Q: What is the target, and where is the site?

A: It is an ArnR1-like winged helix-turn-helix domain-containing protein from an unclassified Lentisphaerota bacterium. The site spans several helices and a proline-rich loop near the N-terminus. The structures and binding effects that follow, however plausible, are computed rather than measured.

Q: The target sequence is: MVRGRDKSSSEWPPLPTRPTDAGGGGGAISAERLFQEQVAQLNETHFLVLLWAAQGEDRRIRYNITNVFDDLKSAGVTRTKQTAVAAVDALHVLRFVTVREEGNRKNIYITRYGAKALEALVVGGAFTSRRSAFVEGQ

The starting binder, a nanobody, is: QVQLQESGGGLVEAGGSLRLSCLGSGLTPSVPQIGWFRQAPGKEREFVASISYTGRYTNYADSVKGRFTISRDNAKNTVYLQMSSLKPEDTAVYYCAGKRIFLSDVWGQGTQVTVSS

The predicted pose of the binder on its target:
Amino acid sequence: MVRGRDKSSSEWPPLPTRPTDAGGGGGAISAERLFQEQVAQLNETHFLVLLWAAQGEDRRIRYNITNVFDDLKSAGVTRTKQTAVAAVDALHVLRFVTVREEGNRKNIYITRYGAKALEALVVGGAFTSRRSAFVEGQ
Amino acid sequence: QVQLQESGGGLVEAGGSLRLSCLGSGLTPSVPQIGWFRQAPGKEREFVASISYTGRYTNYADSVKGRFTISRDNAKNTVYLQMSSLKPEDTAVYYCAGKRIFLSDVWGQGTQVTVSS
């Protein structure tokens, strides 16, 4: 019998798909319902941008818009920079990321709202997590 | 880098309570779950409870539901396990663990909890 451990993801039961502290909504759209609807509109490109921005912060690696495009292209998600820029812009408008000019680079940082969105997407399981070729190569 | 340090273990009589603490450094959204596992002598390590990075999602093993509560205080970088109605079968080394999306889990050193009858 082999006593090795794999990546350990199989030892963690799945989180429930509904948040423990979900708020109730009245007859109008509540903030929680609006948030869930916004997250439901995010696609794989948005998911990967959030994930890789978080990965970069975890490793203290600056992650800019050019890195996003290169990683999306390497992952086969898009071949156009326009798609990468549009995804970052959408996440910025939703306040899920901020973009900061640091030197001659526009670096991308996940916000607390972006962290909630990323978490909901991971829990929902619609998209496969992929590594950033850029962050892995640093 | 993520580092985890447990505290709060000890000896307690059956029916008693303890609160375990897990001080984490380097926690980011790329650590989607933090939680507790336990291992009794001669047994396999088993899941106890977990909480998501934001605190919005929690999960519990059936054997501890209703008796244990997991929580976190992000200002203090600390995850808590409030254990109540303790039973002798809860005796184990309790480990804080963090699930990382692309890397192996991070583990603390463990803290002993002993429940006497």

How are residues numbered?

A: Sequentially along each chain, without an antibody numbering scheme. Substitutions are always in the binder, and each variant is made from, and compared with, the running best.

Q: With Leu103→Tyr in CDR3, is predicted binding tightened or loosened?

A: Leu103 only grazes target Arg59 and Arg131. Binding is tightened, by the look of it, and this becomes the running best. Tyrosine hydrogen-bonds to target Gln55, Arg59 and Glu136, so its reach and hydroxyl probably suit this polar patch.

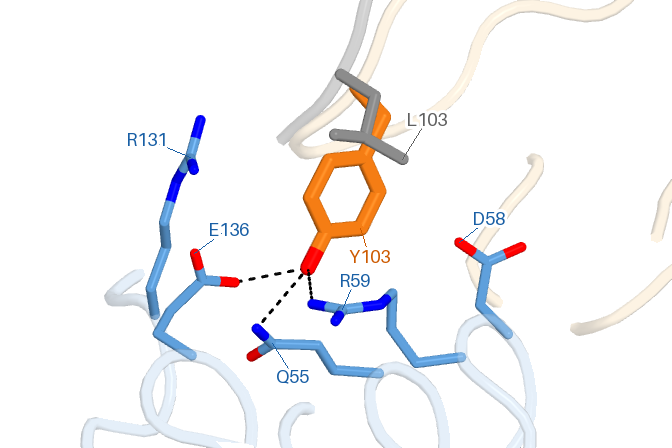
Leu103→Tyr near target Gln55, Arg59 and Glu136, with the old side chain gray, the new one orange and target residues blue. The close-ups each come from a single predicted structure, whose polar contacts are dashed; a bond that most other predictions lack is treated as absent in the text.

Q: What happens to binding in the CDR2 variant Tyr57→Met?

A: Tyr57 rests against target Leu15, Arg18, Pro19, Glu119 and Val123. Predicted binding falls sharply, and no reliable pose emerges. Flexible methionine presumably cannot replace a broad ring bridging loop and helix.

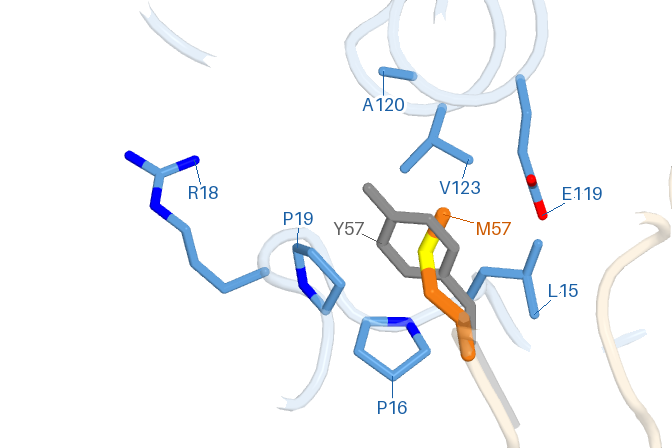
Tyr57→Met beside target Leu15, Pro19 and Val123.

Q: What is the predicted effect of combining Ile34→Phe in CDR1 with Ser52→Glu and Tyr53→Ala in CDR2?

A: Ile34 brushes target Trp12, Ser52 and the Tyr53 backbone hydrogen-bond to target Glu119, and Tyr53 contacts target Ala115. Negative, strongly so, with no dependable pose. Glu52 might repel Glu119, but no single substitution can be blamed.

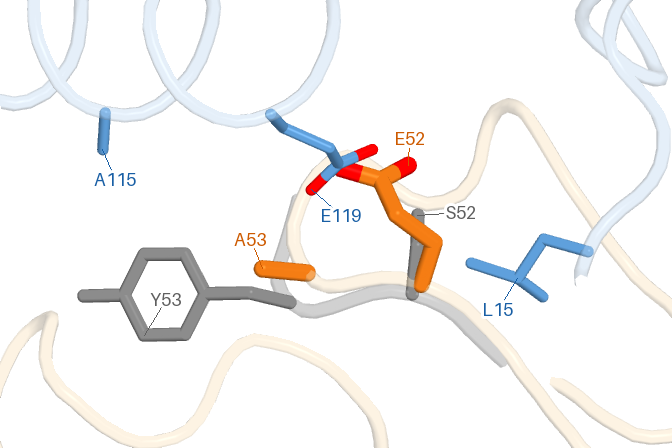
Ser52→Glu and Tyr53→Ala laid onto the earlier pose, near target Ala115 and Glu119.

Q: Is the CDR1 variant Pro29→Val likely to gain or lose affinity?

A: Pro29 sits against target Ile110 and Ala115. The variant is predicted to gain affinity and is carried forward. Valine contacts target Ala115 and Leu118, perhaps fitting this hydrophobic helix face better, although binder Tyr103 loses its hydrogen bonds to target Gln55 and Glu136.

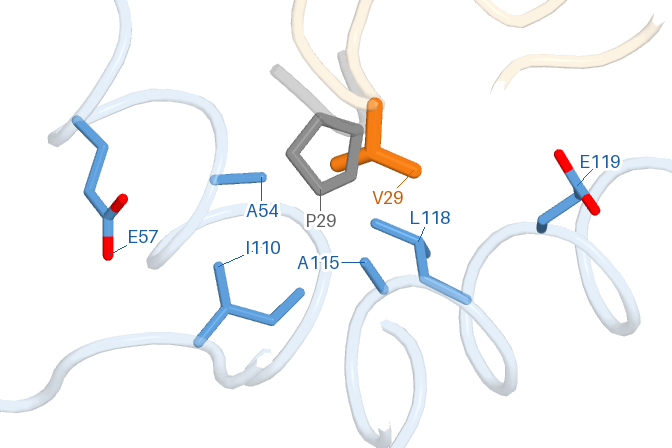
Pro29→Val among target Ile110, Ala115 and Leu118.

Q: Does the CDR1 variant Pro32→Ala hold onto the target as well as before?

A: Pro32 scarcely reaches target Leu15 and Val122. Yes, about as well in the prediction, so the running best stands. Alanine merely skims target Glu119, suggesting that neither residue contributes much here.

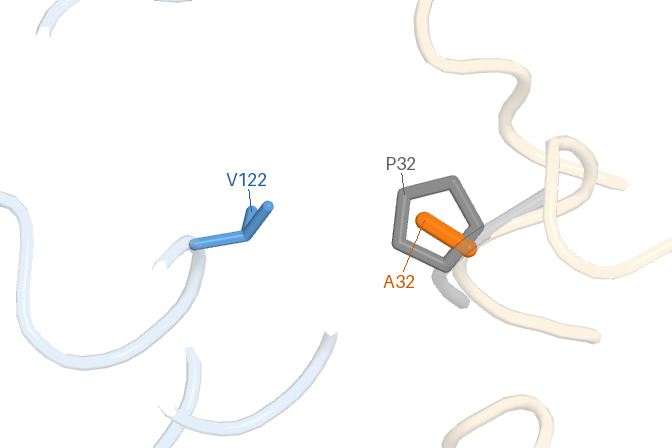
Pro32→Ala near target Val122.

Q: Does Arg56→Glu in CDR2 tighten or loosen binding?

A: Arg56 forms a salt bridge with target Glu32, lies against target Pro19 and the like-charged Lys116, and hydrogen-bonds backbone to backbone with target Thr20. The prediction is looser binding. Glutamate pairs with Lys116 but sits near target Glu32 and Glu119, apparently a poor trade.

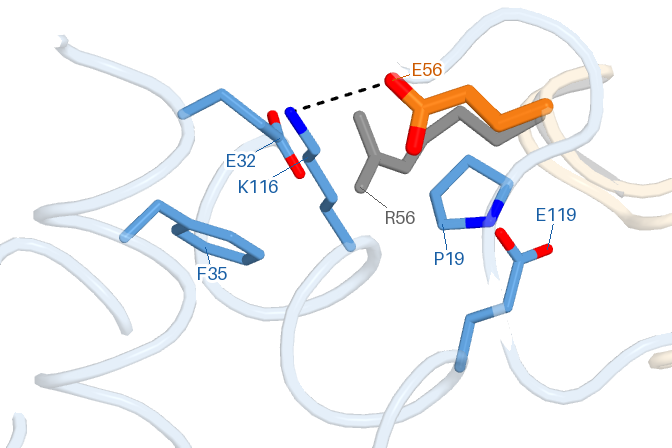
Arg56→Glu among target Glu32, Lys116 and Glu119.

Q: What happens to binding with Arg56→Thr?

A: The running best still has the arginine, paired with target Glu32. Binding is expected to go down. Threonine keeps contact with target Pro19 and Thr20 and carries no charge, so the missing salt bridge plausibly hurts both replacements.

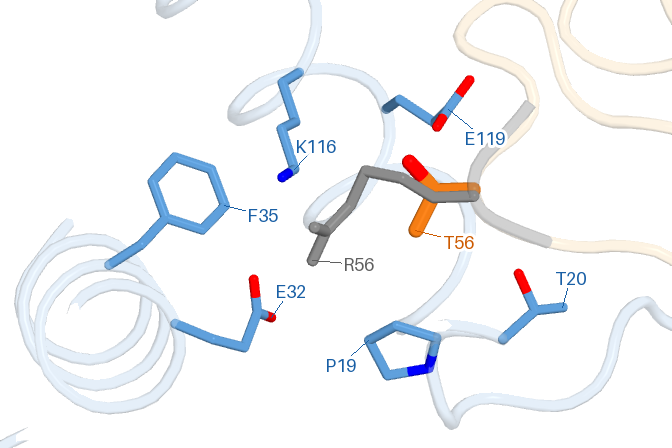
Arg56→Thr near target Pro19, Thr20 and Glu32.

Q: What is the effect of Tyr53→Asn?

A: Tyr53's only steady contact at this point is a backbone hydrogen bond to target Glu119. Negative, heavily so in the prediction, with no trustworthy pose. The contacts don't explain this, though the ring may support CDR2's shape.

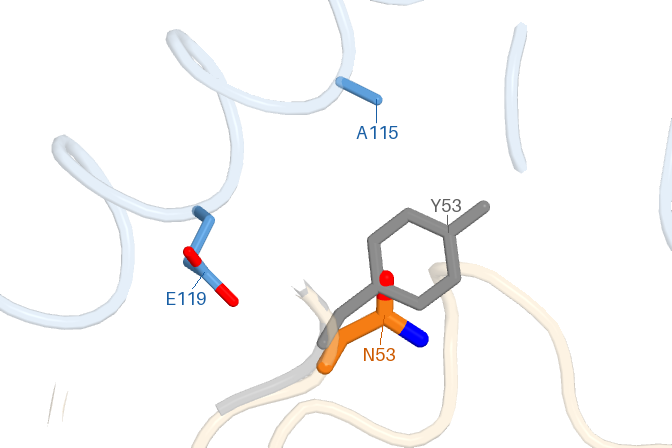
Tyr53→Asn beside target Ala115 and Glu119.

Q: Should Gln33→Phe in CDR1 gain or lose affinity?

A: Gln33 lies against target Trp12 and Leu15. A gain is predicted, making this the running best. Phenylalanine keeps both contacts and reaches target Val123, probably filling a nonpolar hollow better than an amide does. Binder Arg45 also gains a salt bridge with target Glu11.

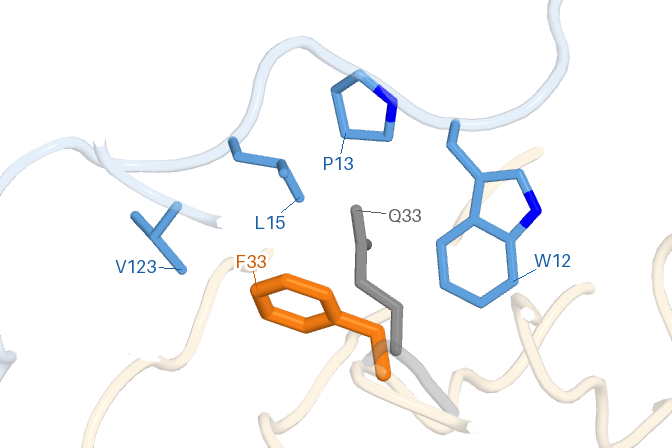
Gln33→Phe among target Trp12, Leu15 and Val123.

Q: Does the CDR3 variant Ile101→Val hold on as well as before?

A: Ile101 presses against target Leu51. No, it is modelled as holding on far less well. Valine hardly reaches target Leu51 or Ser129, and binder Arg45 loses its salt bridge. Being one carbon shorter seems enough to spoil the packing.

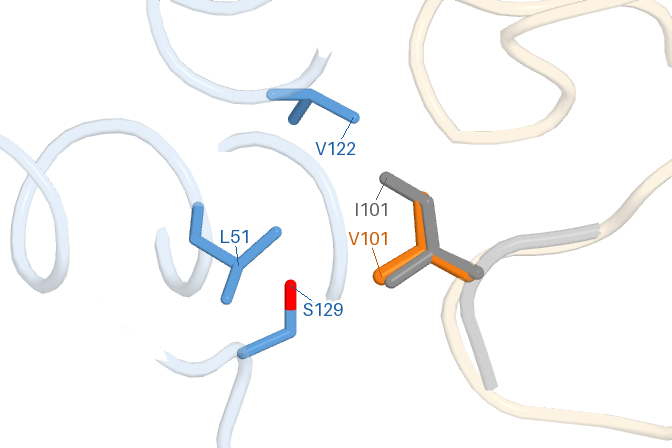
Ile101→Val near target Leu51, Val122 and Ser129.

Q: With Arg56→Glu made in the present running best, is binding tightened or loosened?

A: Arg56 still pairs with target Glu32 and contacts target Pro19, Thr20 and Lys116. Predicted binding is greatly loosened. Glutamate again bridges to Lys116 while facing target Glu32 and Glu119, and this time the backbone bond to Thr20 goes too, which may deepen the loss.

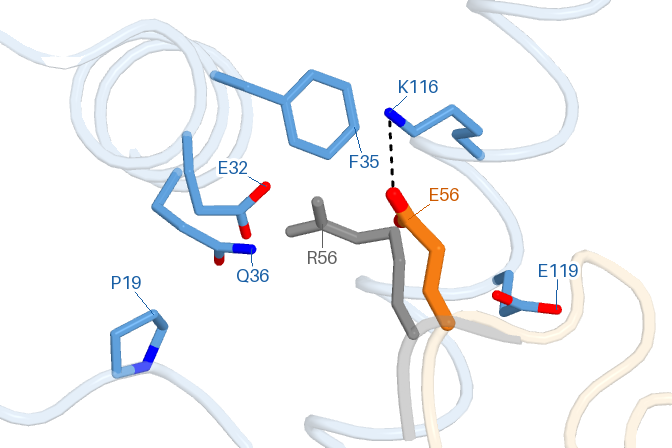
Arg56→Glu with target Pro19, Glu32, Lys116 and Glu119.

Q: What happens to binding with Gly26→Met in CDR1 plus Lys99→Leu and Phe102→Gly in CDR3?

A: Gly26 has no stable contact, and Lys99 leans on target Trp12. Phe102 touches target Leu51, Gln55 and Arg131, hydrogen-bonding to the last through its backbone. Predicted binding goes up, and all three are carried forward. Met26 reaches target Arg60, Leu99 offers Trp12 an uncharged neighbour, and Gly102 keeps the backbone bond. Their separate contributions are unknown.

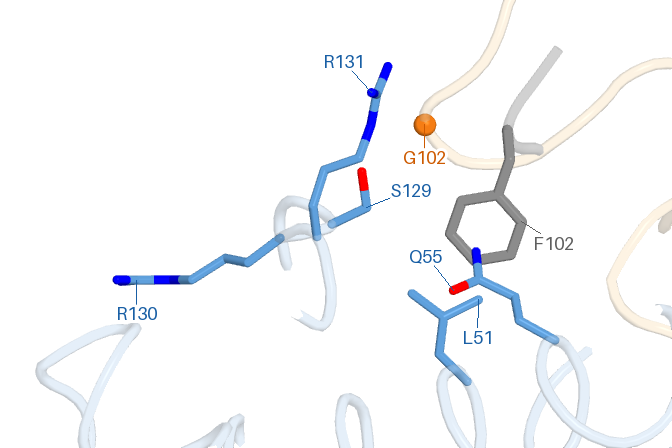
Phe102→Gly near target Leu51, Gln55 and Arg131.

Q: How does Asp105→Gln in CDR3 affect binding?

A: Asp105 hydrogen-bonds to target Trp12. Negatively, according to the prediction. Glutamine barely meets Trp12, so the shorter, charged aspartate is probably better placed to accept a bond from the indole NH.

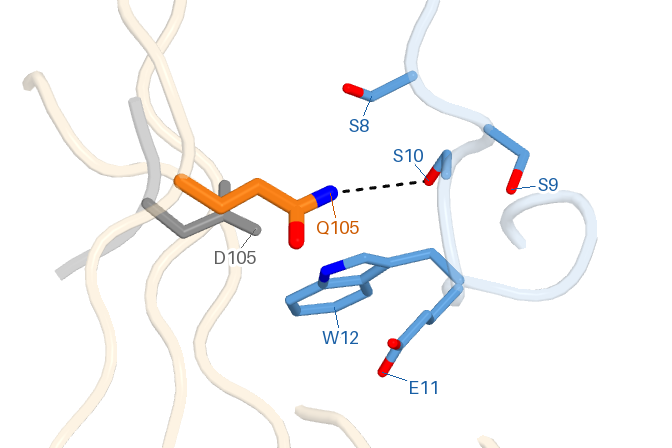
Asp105→Gln beside target Glu11 and Trp12.

Q: Is a variant with Ser30→Lys, Ser50→Ala and Gly102→Glu, one in each CDR, likely to gain or lose affinity?

A: Ser30 hydrogen-bonds to target Asp58 and touches target Ala54 and Gln55, Ser50 contacts target Trp12, and Gly102's backbone bonds to target Arg131. A large loss is predicted. The pose shifts: Lys30 forms a salt bridge with target Glu57, but Ala50 and Glu102 make no lasting contact, and binder Ile101 leaves target Leu51. The shift may be what costs, though its cause isn't isolated.

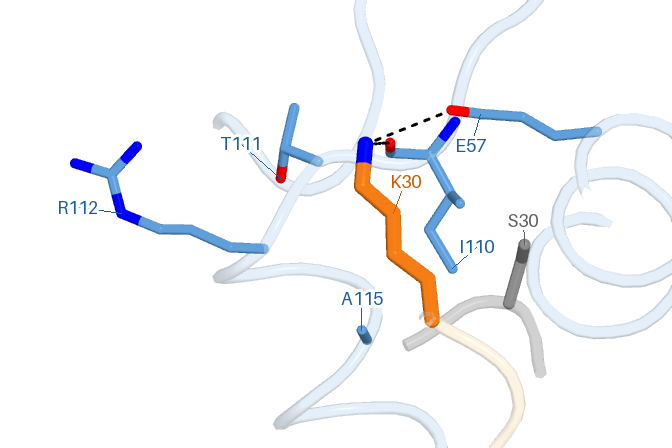
Ser30→Lys, with the old binder laid onto the new pose, near target Glu57, Ile110 and Ala115.

Q: Does the Leu99→His variant hold on as well as before?

A: Leu99 nestles against target Trp12. No, its predicted hold is much weaker. Histidine still touches Trp12, as both leucine and lysine do, but binder Phe33 loses target Pro16 and binder Tyr103 loses its bond to target Arg59. A rigid ring here may disturb neighbouring residues.

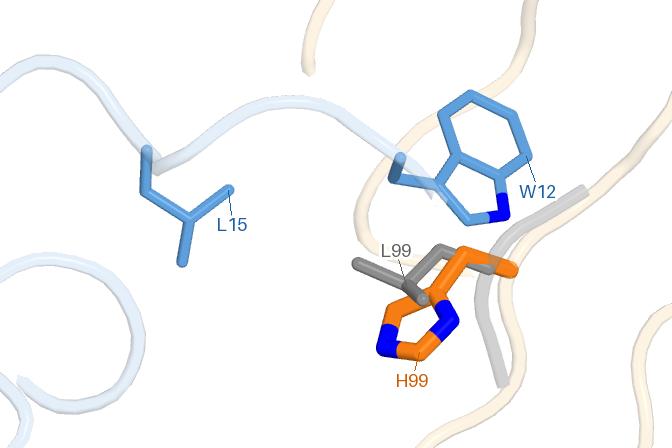
Leu99→His near target Trp12 and Leu15.

Q: Is binding tightened or loosened by Phe33→Arg?

A: Phe33 sits among target Trp12, Leu15, Pro16 and Val123. Loosened considerably, the prediction says. Arginine hydrogen-bonds to the backbone of target Pro13 but gives up Pro16 and Val123. Like glutamine, it seems too polar for this hollow.

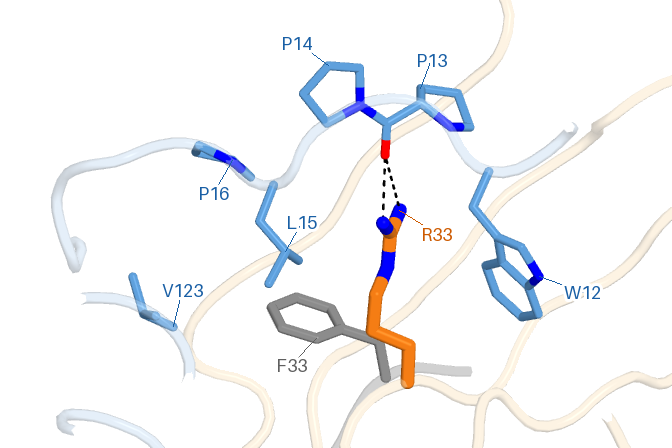
Phe33→Arg among target Trp12, Pro13, Leu15 and Val123.

Q: What happens to binding when Leu99→Lys, Gly102→Phe and Tyr103→Leu restore the starting CDR3?

A: Leu99 contacts target Trp12, Gly102's backbone bonds to target Arg131, and Tyr103 hydrogen-bonds to target Arg59 and Glu136. Binding is expected to drop steeply. Lys99 still touches Trp12 and Phe102 packs against target Leu51 and residues 129–131, but Leu103 only brushes Arg131. Losing tyrosine's hydrogen bonds fits the earlier result at 103, though the other substitutions may contribute.

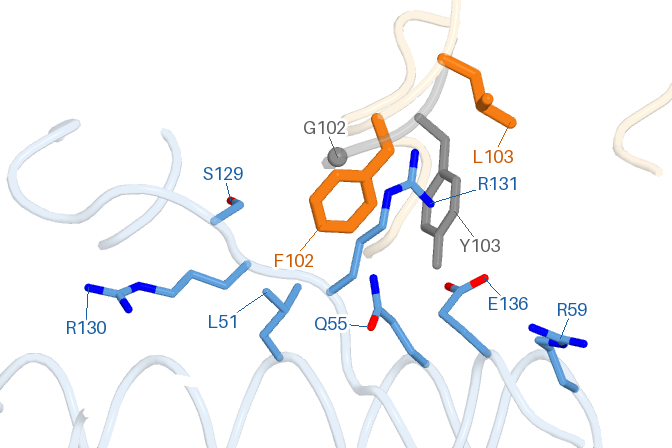
Gly102→Phe and Tyr103→Leu near target Leu51, Arg59, Arg131 and Glu136.

Q: Which design is best overall?

A: The one carrying Gly26→Met, Pro29→Val, Gln33→Phe, Lys99→Leu, Phe102→Gly and Leu103→Tyr. It is predicted to bind far better than the start, with moderate confidence in the modelled interface.

Its sequence is: QVQLQESGGGLVEAGGSLRLSCLGSMLTVSVPFIGWFRQAPGKEREFVASISYTGRYTNYADSVKGRFTISRDNAKNTVYLQMSSLKPEDTAVYYCAGLRIGYSDVWGQGTQVTVSS

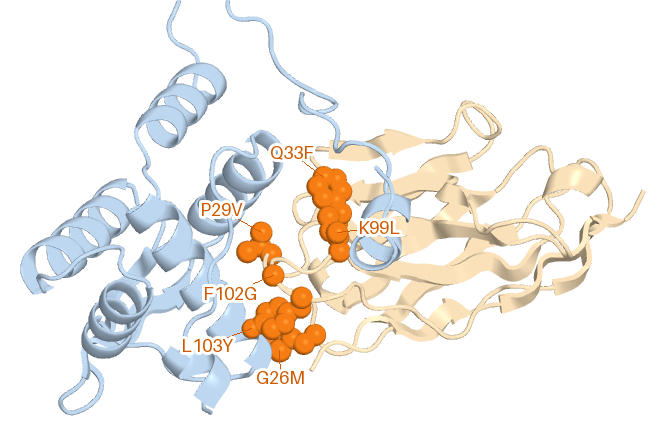
The final complex, with the target pale blue, the binder pale orange and side chains that differ from the start as orange spheres.

Q: What does this target want from a binder?

A: The predictions favor well-fitted nonpolar side chains on its hydrophobic patches: binder Phe33 against target Trp12, Leu15 and Val123, Val29 against target Ala115 and Leu118, and Ile101 against target Leu51. In CDR2 they favor keeping the aromatic Tyr53 and Tyr57, along with a positive Arg56 facing target Glu32. In CDR3 they favor hydrogen bonds from Tyr103 to target Arg59 and Glu136, and from Asp105 to target Trp12. Binder Met26, Leu99 and Gly102 are supported only as a set.

The predictions argue against polar residues at binder position 33, histidine at 99, shortening 101, removing the rings at 53 or 57, and losing or reversing the charge at 56. A new salt bridge or hydrogen bond is not expected to help if it displaces contacts that already fit.